# Antibody Fv variants against an NFACT RNA-binding domain-containing protein

The target was the NFACT RNA-binding domain-containing protein from Coccolithovirus.

Target sequence: MRTYTLESNNKVYVGQNARDNEEMVLFFNEFDALWFHIEDESGPHVIVESASATDIKEASRYARGNHIGKCTVMYCNIRELSKNHKCAVGEFITPENYNTVTLKK

Starting Fv, with heavy (HC) and light (LC) chains each numbered sequentially: VH: EVQLVESGAEVKKPGSSVKVSCKASGDSFGYYTISWVRQAPGQGLEWMGGILPIAGKANYAQKFQGRVTITADESTSTAYMELSSLRSEDTAVYYCARGPYYYDDSSGRYKLRAVWGQGTTVTVSS VL: QSALTQPASVSGSLGQSVTISCTGSSSNIGKYGLVSWYQQHPGKAPNLMIYDITRASGVSNRFSGSKSGNTASLTISGLQAEDEADYYCSSFAKGKGYVFGGGTKLTVL

The two are predicted to dock like this:
């Protein structure tokens, strides 16, 4: 996994593989953190311990991964994630009423 | 081969503190969680907390919040657990553990295998 | 208030099968479905046997894990003397980190 510093000096954490994604989601579940992932596609899991609008927008750009063009990034409190017996390593079920950010490019 | 080697056994008085070290071998220290688990004599396993060194963050079981401090030093590949205000009921074996995946250089694949330290016996007596 | 409930002991004869249960709640097993099983021989550190329902590297296919709802099970077939040990389940609990079951002593008759 990688860390980056946002303009606010808060850190964002970006998973690099399925094992990173699982480990970081379970670890950060004990903190007040937001989880980000591109909607309906494979991509990195992204975590930030902030609810500010600017940090949310900035963190959502890391969840784009290699996607080119307009996309939608979903986010929710990390504790709203769950798993069932069909989830692979690093896969999670999002809540029904997650939030979104639209990235234009 | 990944190994976790813990510091030696300790005898402590009530009210004192203990700091147990856990030295990791192999690459990628900092990119996985090191957990601390204890086991009192004749009793089960109890998760105390863990650290993700690249994040510079530790989490703690509620029972130990305020008494335990978990840290890591990336330059020495070593994690530490410090338990303060020791009581007789803190007499236990203290394990560090990582898991569940590690990279196996010989196969070029990740393997599902947790690694545990050998355990550190801490005895709290007057 | 045990987070994960295991039977205190189970027993079986050589060559038979036994099943060890681990019952949690909707805040752990029911939410994440993630249950690990550890074997511990006297005086030794625990050893990971099953992560979720996947056997750890080098673990015999005599060991299998299953789960349904809030309950997970470890099944050991073809019991051998070396299987005599303590067995712990663990799970992730919402907002609390990891929790362990109380452990089950397996006796091989």
């Amino acid at each position: 996994m990688r860390t980056y510093t946002l303009e606010s000096n808060n850190k964002v954490y970006v998973g690099q593989n399925a094992r990173d994604n699982e480990e970081m989601v379970l670890f950060f579940n004990e903190f007040d953190a937001l989880w980000f992932h591109i909607e309906d596609e494979s991509g990195p899991h992204v975590i930030v311990e902030s609810a500010s609008a600017t940090d949310i927008k900035e963190a959502s750009r890391y969840a784009r991964g290699n996607h080119i063009g307009k996309c939608t990034v979903m986010y929710c409190n990390i504790r709203e994630l769950s798993k069932n017996h069909k989830c692979a390593v690093g896969e999670f079920i999002t809540p029904e009423n997650y939030n979104t950010v639209t990235l234009k490019k | 081969e990944v190994q976790l080697v813990e510091s030696g056994a300790e005898v402590k008085k009530p009210g004192s503190s203990v700091k147990v070290s856990c030295k990791a071998s192999g690459d990628s220290f900092g990119y996985y969680t090191i957990s601390w688990v204890r086991q009192a004599p004749g009793q089960g396993l109890e998760w105390m907390g863990g650290i993700l060194p690249i994040a510079g963050k530790a989490n703690y079981a509620q029972k130990f919040q305020g008494r335990v401090t978990i840290t890591a030093d990336e330059s020495t590949s070593t994690a530490y657990m410090e338990l303060s205000s020791l009581r007789s009921e803190d007499t236990a074996v203290y394990y560090c553990a990582r898991g569940p995946y590690y990279y196996d250089d010989s196969s070029g694949r990740y393997k599902l295998r947790a690694v545990w330290g050998q355990g550190t016996t801490v005895t709290v007596s007057s | 208030q045990s987070a994960l409930t295991q039977p205190a002991s189970v027993s079986g004869s050589l060559g038979q099968s036994v099943t060890i249960s681990c019952t949690g709640s909707s805040s752990n097993i029911g939410k994440y479905g993630l249950v690990s099983w550890y074997q511990q021989h006297p005086g030794k550190a625990p050893n990971l046997m099953i992560y979720d329902i996947t056997r750890a590297s080098g673990v015999s296919n005599r060991f299998s894990g299953s789960k349904s709802g809030n309950t997970a099970s470890l099944t050991i077939s073809g019991l051998q003397a070396e299987d005599e040990a303590d067995y712990y389940c663990s799970s992730f609990a919402k907002g609390k980190g990891y929790v362990f079951g109380g452990g089950t002593k397996l006796t091989v008759l």

Every structure and binding outcome below came from computation rather than measurement.

## 1. LC p.Gly97His

With LC p.Gly97His, the Fv was about as likely to bind as the starting design, by the model. The glycine backbone in CDR-L3 had hydrogen-bonded to target Glu30, whereas histidine found no lasting partner. That bond appeared dispensable, and the starting design remained the parent.

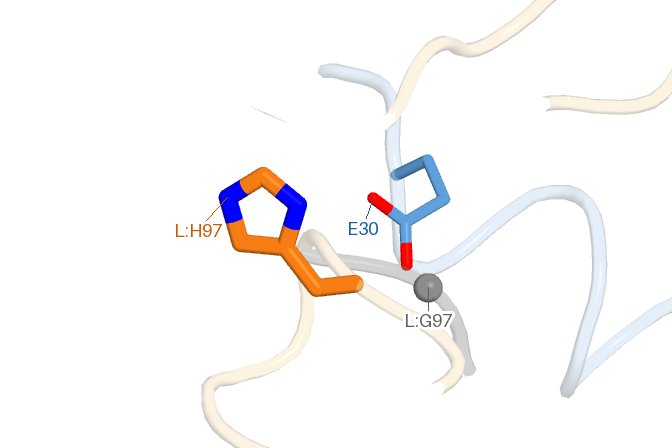
LC p.Gly97His beside target Glu30, with the old side chain in gray, the new one in orange and the target's residues in blue. Only one of the repeated predictions is pictured each time, with dashes for its possible hydrogen bonds; the text follows the consensus of the predictions, so the two can differ.

## 2. HC p.Lys57Trp

HC p.Lys57Trp made predicted binding far less likely and was discarded. This CDR-H2 lysine had lain against target Phe27, Phe28 and Phe31 and formed a salt bridge with Glu49. The tryptophan variant could not be placed reliably. Lysine probably suited the site because its flexible hydrocarbon stem could follow the aromatic rings while its charged tip reached the acid, which a rigid, neutral indole could not reproduce.

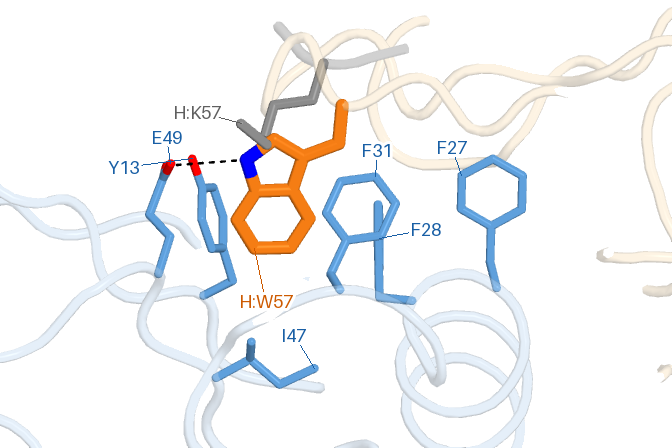
HC p.Lys57Trp with target Phe27, Phe28, Phe31 and Glu49.

## 3. LC p.Gly95Thr

LC p.Gly95Thr left the modelled likelihood of binding essentially unchanged. A backbone hydrogen bond from CDR-L3 to target Asn29 gave way to glancing contact with Glu30 and Arg79. The loop seemed to accommodate a small side chain without profiting from it, and glycine was retained.

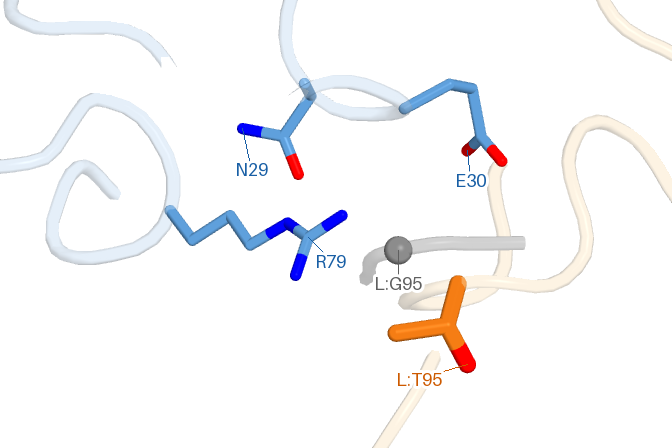
LC p.Gly95Thr near target Asn29, Glu30 and Arg79.

## 4. LC p.Tyr32Phe

The candidate carrying LC p.Tyr32Phe was more likely to bind, by the model, and became the parent. The CDR-L1 tyrosine had hydrogen-bonded to target Asn29 and rested on Ser82. Phenylalanine gave up that bond but nestled among target Leu26, Asn29, Ser82, Lys83 and Phe92, while nearby LC Leu34 gained contact with target Lys83. In this background, removing the hydroxyl may have let the ring settle more fully into a partly hydrophobic patch.

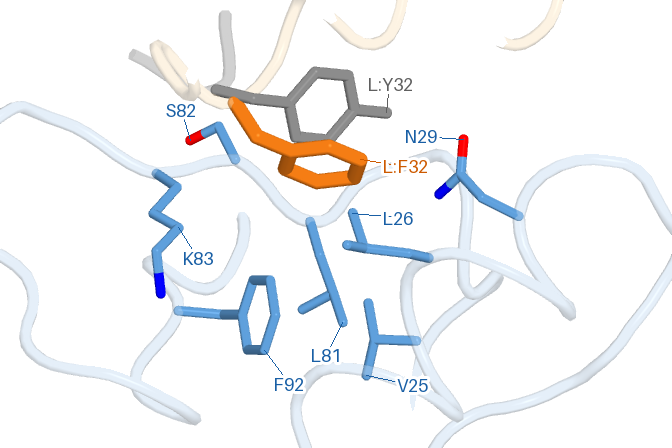
LC p.Tyr32Phe among target Leu26, Asn29, Ser82, Lys83 and Phe92.

## 5. LC p.Phe92Leu

The model rated LC p.Phe92Leu about as likely to bind as the parent. The CDR-L3 ring had leaned on target Asn29, and the smaller leucine only grazed Leu26, Asn29 and Glu30. An aromatic ring seemed inessential here, but the substitution was not adopted.

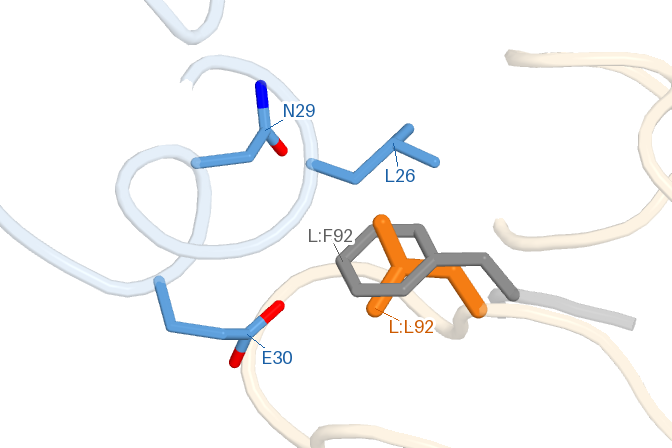
LC p.Phe92Leu with target Leu26, Asn29 and Glu30.

## 6. HC p.Ala55Lys / LC p.Phe32Arg

Together, HC p.Ala55Lys / LC p.Phe32Arg made binding far less likely in the model, and neither was kept. HC Ala55 in CDR-H2 had sat against target Tyr13 and Phe28, and LC Phe32 had occupied the patch around target Leu26 and Phe92. No dependable pose emerged for the variant. Both substitutions put long cations on largely nonpolar surfaces, with the arginine also near target Lys83, so either could have been responsible.

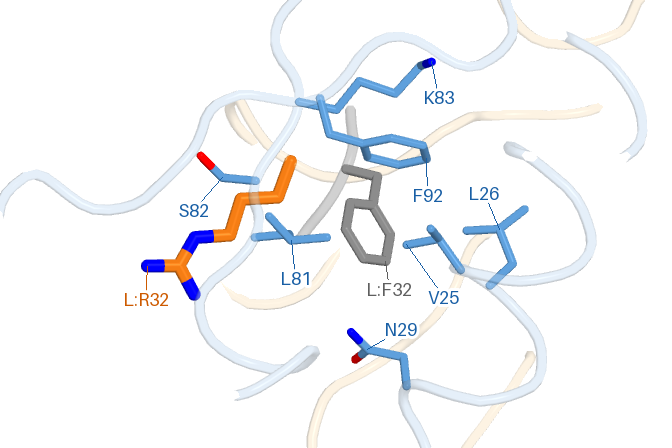
LC p.Phe32Arg, laid onto the parent's pose, with target Leu26, Asn29, Lys83 and Phe92.

## 7. HC p.Leu52Thr / HC p.Tyr101Phe

HC p.Leu52Thr / HC p.Tyr101Phe gave a candidate predicted to be much less likely to bind, so the parent stood. HC Leu52 in CDR-H2 had covered target Met1, Phe27 and Phe28, while HC Tyr101 in CDR-H3 had met Arg19 and Val89. The new complex was too uncertain to interpret. A shorter, more polar threonine plausibly served the hydrophobic cluster poorly, although the substitutions were not tested separately.

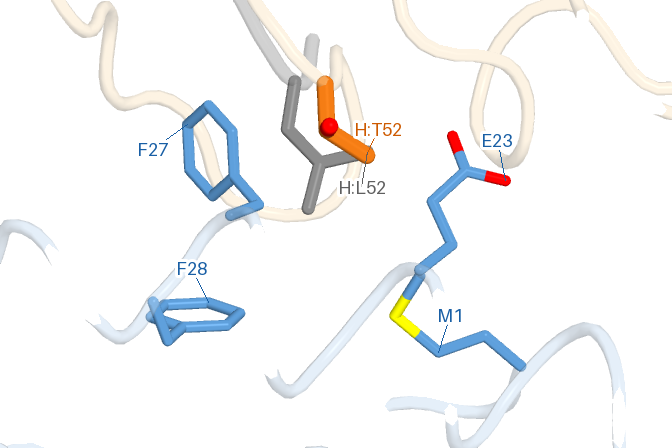
HC p.Leu52Thr, superimposed on the parent's pose, with target Met1, Glu23, Phe27 and Phe28.

## 8. HC p.Thr33Leu

After HC p.Thr33Leu, the computed likelihood of binding fell sharply, and threonine was kept. This CDR-H1 residue had hydrogen-bonded to target Glu23 through both backbone and side chain and had touched Phe27. With leucine, the model found no convincing arrangement. The longer side chain may have crowded a site where the backbone needed to approach Glu23 closely.

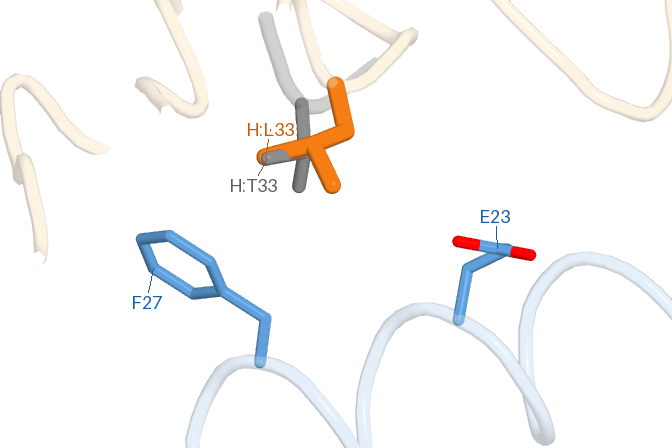
HC p.Thr33Leu beside target Glu23 and Phe27.

## 9. HC p.Ala58Leu

By the model, HC p.Ala58Leu was far less likely to bind, and it was set aside. The CDR-H2 alanine had only brushed target Phe31, and leucine made similarly faint contact with Phe27 and Phe31. Elsewhere, HC Thr33 lost its side-chain hydrogen bond to target Glu23, HC Leu52 lost target Phe28, and HC Ile54 lost a backbone bond to target Lys11, although HC Tyr110 gained a bond to target Asn17. The added bulk may have shifted the heavy-chain loops, but the local contacts did not explain so large a drop.

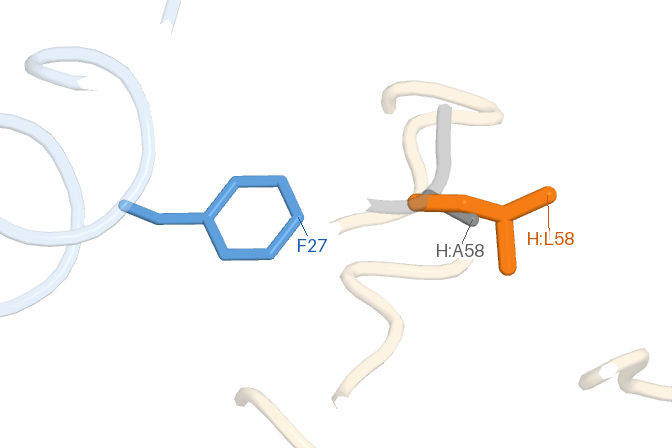
HC p.Ala58Leu near target Phe27.

## 10. HC p.Leu52Lys

HC p.Leu52Lys lowered the predicted likelihood of binding and was not carried forward. Lysine kept contact with target Phe28 and formed a salt bridge with Glu49, but it lost Met1 and Phe27, and the Fv sat differently on the target. The new charge pair apparently could not replace leucine's hydrophobic fit.

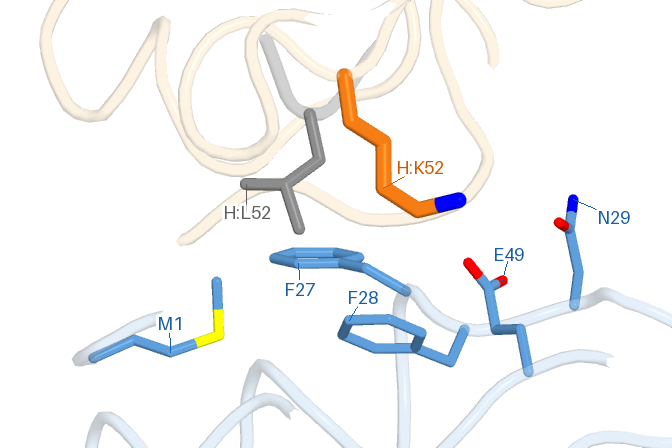
HC p.Leu52Lys with target Met1, Phe27, Phe28 and Glu49.

## 11. HC p.Tyr31Ser

With HC p.Tyr31Ser, the Fv was far more likely to bind, by the model, and this candidate became the parent. The CDR-H1 tyrosine had scarcely reached target Met1, whereas serine hydrogen-bonded to its backbone. HC Ile54 exchanged its bond to target Lys11 for packing against Met1 and Arg2, and the LC Gly95 backbone gained a bond to target Glu30. A small polar residue probably let the target's N-terminus lie closer to the heavy chain.

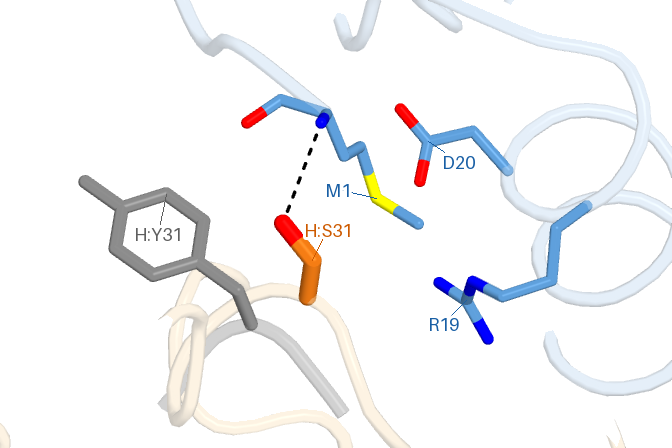
HC p.Tyr31Ser with target Met1, Arg19 and Asp20.

## 12. HC p.Tyr101Trp / LC p.Phe32Thr

The pair HC p.Tyr101Trp / LC p.Phe32Thr was much less likely to bind in the prediction and was dropped. Tryptophan preserved the contacts with target Arg19 and Val89, but threonine gave up the phenylalanine's broad packing and merely skimmed target Lys83. HC Ile54 also lost target Met1 and Arg2. The vacated patch under CDR-L1 was the more visible cause, though a cost from tryptophan could not be excluded.

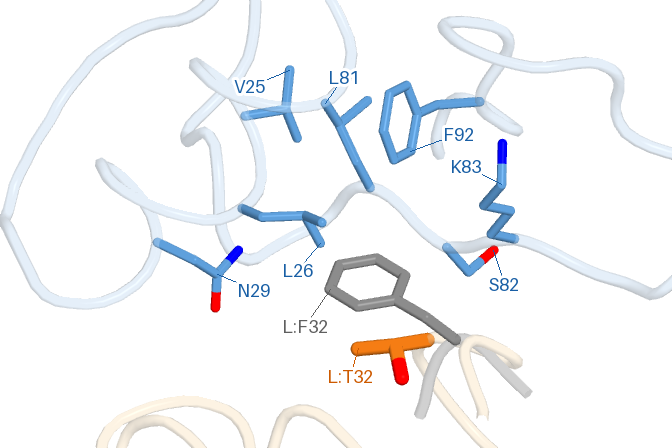
LC p.Phe32Thr among target Leu26, Asn29, Ser82, Lys83 and Phe92.

## 13. HC p.Ser31Asp / LC p.Lys31Tyr

HC p.Ser31Asp / LC p.Lys31Tyr raised the modelled likelihood of binding, and both substitutions passed into the parent. At HC position 31, the bond to target Met1 was replaced by one from the aspartate's backbone to target Arg19. In CDR-L1, lysine had bonded to the backbone of target Arg79 and Leu81, while tyrosine bonded to the Arg79 backbone and to Asn29.

Around them, LC Phe32 traded target Asn29 for Val25, LC Phe92 gained target Leu26, and HC Asn59 gained target Phe27. Closer packing along this target helix may have helped, but the gain could not be assigned to either substitution alone.

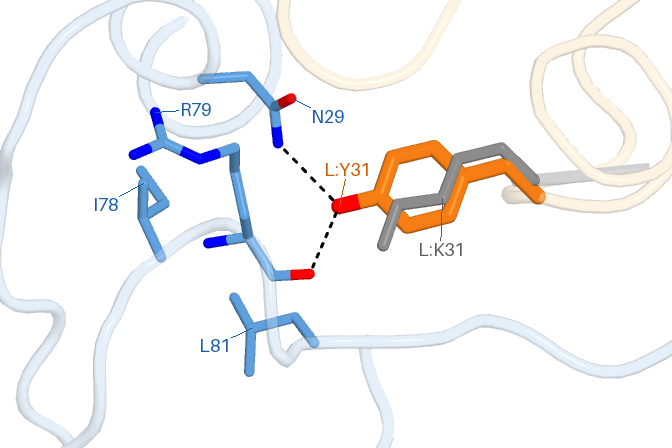
LC p.Lys31Tyr with target Asn29, Ile78, Arg79 and Leu81.

## 14. LC p.Lys96Ala

Predicted binding was about equally likely with LC p.Lys96Ala, and lysine stayed. Both residues made only marginal contact from CDR-L3 to target Glu30. Despite their opposite charges, the lysine and glutamate seemed to have contributed little as a pair.

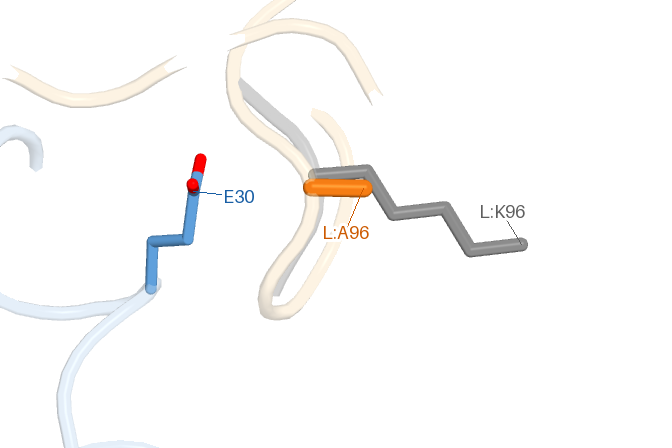
LC p.Lys96Ala near target Glu30.

## 15. LC p.Tyr51Ile

LC p.Tyr51Ile made no appreciable difference to the computed likelihood of binding and was not retained. The framework tyrosine had hydrogen-bonded to target Glu22, while isoleucine made no persistent contact. Either that bond was worth little, or new packing of HC Tyr110 on target Ala18 and LC Tyr31 on target Arg79 offset its loss.

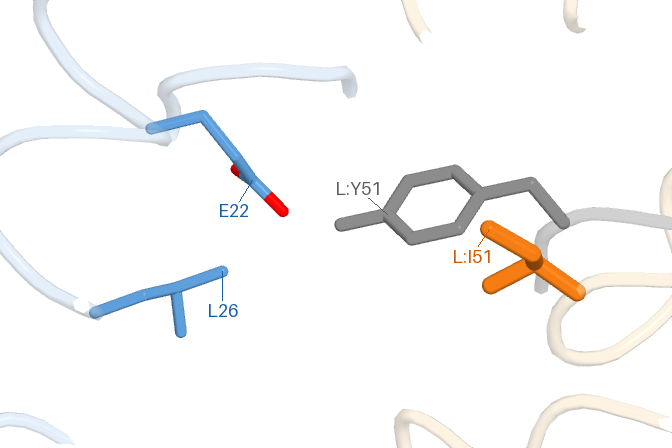
LC p.Tyr51Ile with target Glu22 and Leu26.

## 16. HC p.Thr33Val / HC p.Tyr110Trp

The model placed HC p.Thr33Val / HC p.Tyr110Trp roughly level with the parent, which was kept. Valine lacked threonine's hydroxyl bond but preserved the backbone bond to target Glu23 and fitted against Glu23 and Phe27. In CDR-H3, tryptophan stayed on target Arg19 and lost Asn17. Set beside the leucine variant, this suggested that a compact, β-branched shape mattered more than the hydroxyl at HC position 33.

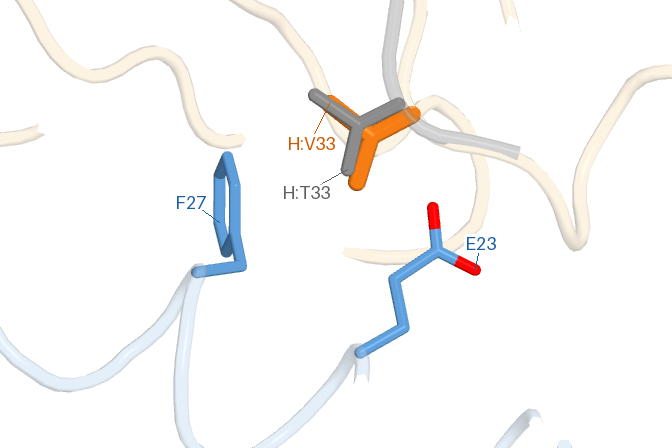
HC p.Thr33Val beside target Glu23 and Phe27.

## 17. LC p.Tyr31Glu

The LC p.Tyr31Glu candidate was less likely to bind, by the model, so tyrosine remained. Its bonds to target Asn29 and Arg79 gave way to a backbone-to-backbone bond with Lys83, and LC Phe32 lost target Val25. New bonds from LC Lys94 to the backbone of target Arg79 and Leu81 apparently did not compensate. Unlike lysine or tyrosine, a charged glutamate side chain cannot donate a hydrogen bond to a backbone carbonyl, which may explain the loss.

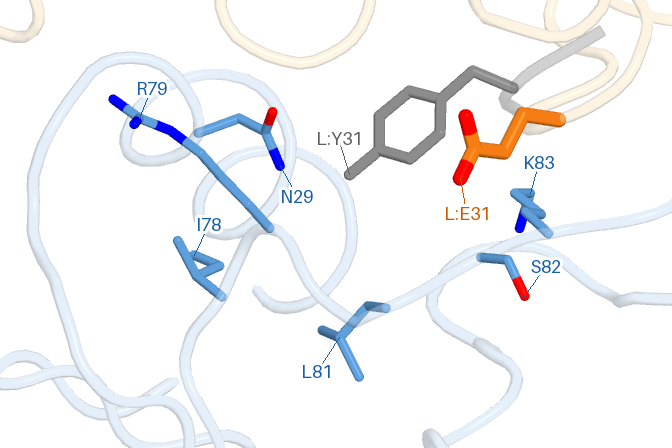
LC p.Tyr31Glu with target Asn29, Arg79, Leu81 and Lys83.

## 18. HC p.Tyr101Phe / LC p.Phe32Tyr

With HC p.Tyr101Phe / LC p.Phe32Tyr, predicted binding was about as likely as before, and the parent was unchanged. HC Phe101 still met target Arg19 and Val89, which pointed to HC p.Leu52Thr as the likelier problem in candidate 7. LC Tyr32 kept the phenylalanine's contacts and added target Leu81, packing far more broadly than in the starting design. The advantage of phenylalanine in candidate 4 may therefore have depended on its neighbours, or been masked here by the paired substitution.

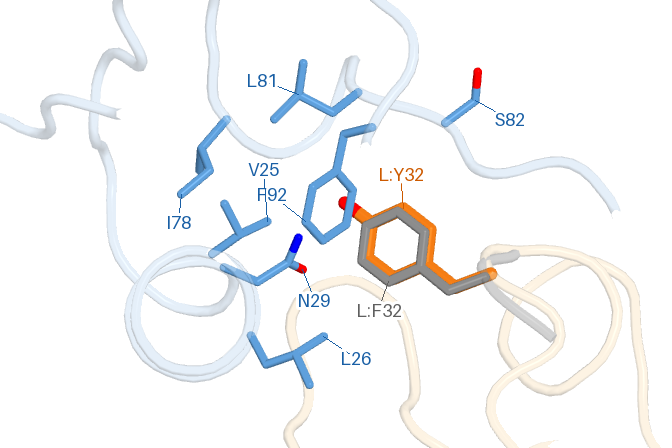
LC p.Phe32Tyr among target Val25, Leu26, Leu81, Ser82 and Phe92.

## Final design and target preferences

The best design was candidate 13, which was far more likely to bind than the start, by the model. It differed from the start by HC p.Tyr31Asp / LC p.Lys31Tyr / LC p.Tyr32Phe, and its interface was predicted with confidence.

Final sequence: VH: EVQLVESGAEVKKPGSSVKVSCKASGDSFGDYTISWVRQAPGQGLEWMGGILPIAGKANYAQKFQGRVTITADESTSTAYMELSSLRSEDTAVYYCARGPYYYDDSSGRYKLRAVWGQGTTVTVSS VL: QSALTQPASVSGSLGQSVTISCTGSSSNIGYFGLVSWYQQHPGKAPNLMIYDITRASGVSNRFSGSKSGNTASLTISGLQAEDEADYYCSSFAKGKGYVFGGGTKLTVL

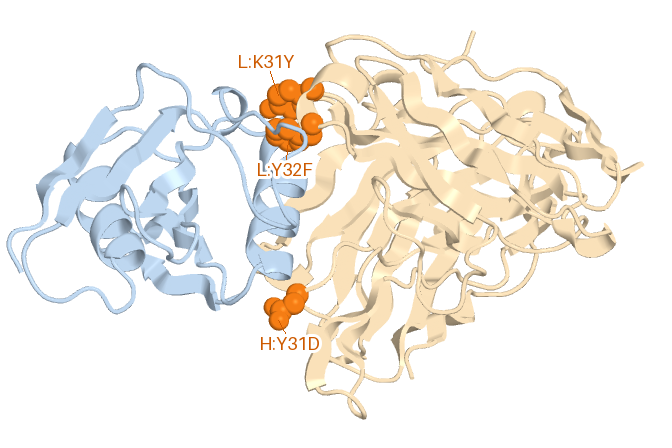
The whole final complex, with the target in pale blue, the binder in pale orange and side chains that differ from the start as orange spheres.

The predictions favored a binder that gripped the target's helical stretch from Glu22 to Glu30 with both chains. On the light chain, this meant an aromatic ring at position 32 against target Leu26 and Phe92, and a hydrogen-bond donor such as tyrosine at position 31. On the heavy chain, they favored a small polar residue at 31, a compact β-branched one at 33 facing target Glu23, leucine at 52 on target Phe27 and Phe28, and lysine at 57 reaching target Glu49. Aromatic residues at HC 101 and 110 covered target Arg19, while LC 51, 92, 95, 96 and 97 tolerated the substitutions tried.

The predictions disfavored added bulk at HC 33, 57 and 58, tyrosine at HC 31, lysine at HC 52 and an acid at LC 31. On the weaker evidence of paired substitutions, they also argued against threonine at HC 52, lysine at HC 55, and a small or charged residue in place of the ring at LC 32.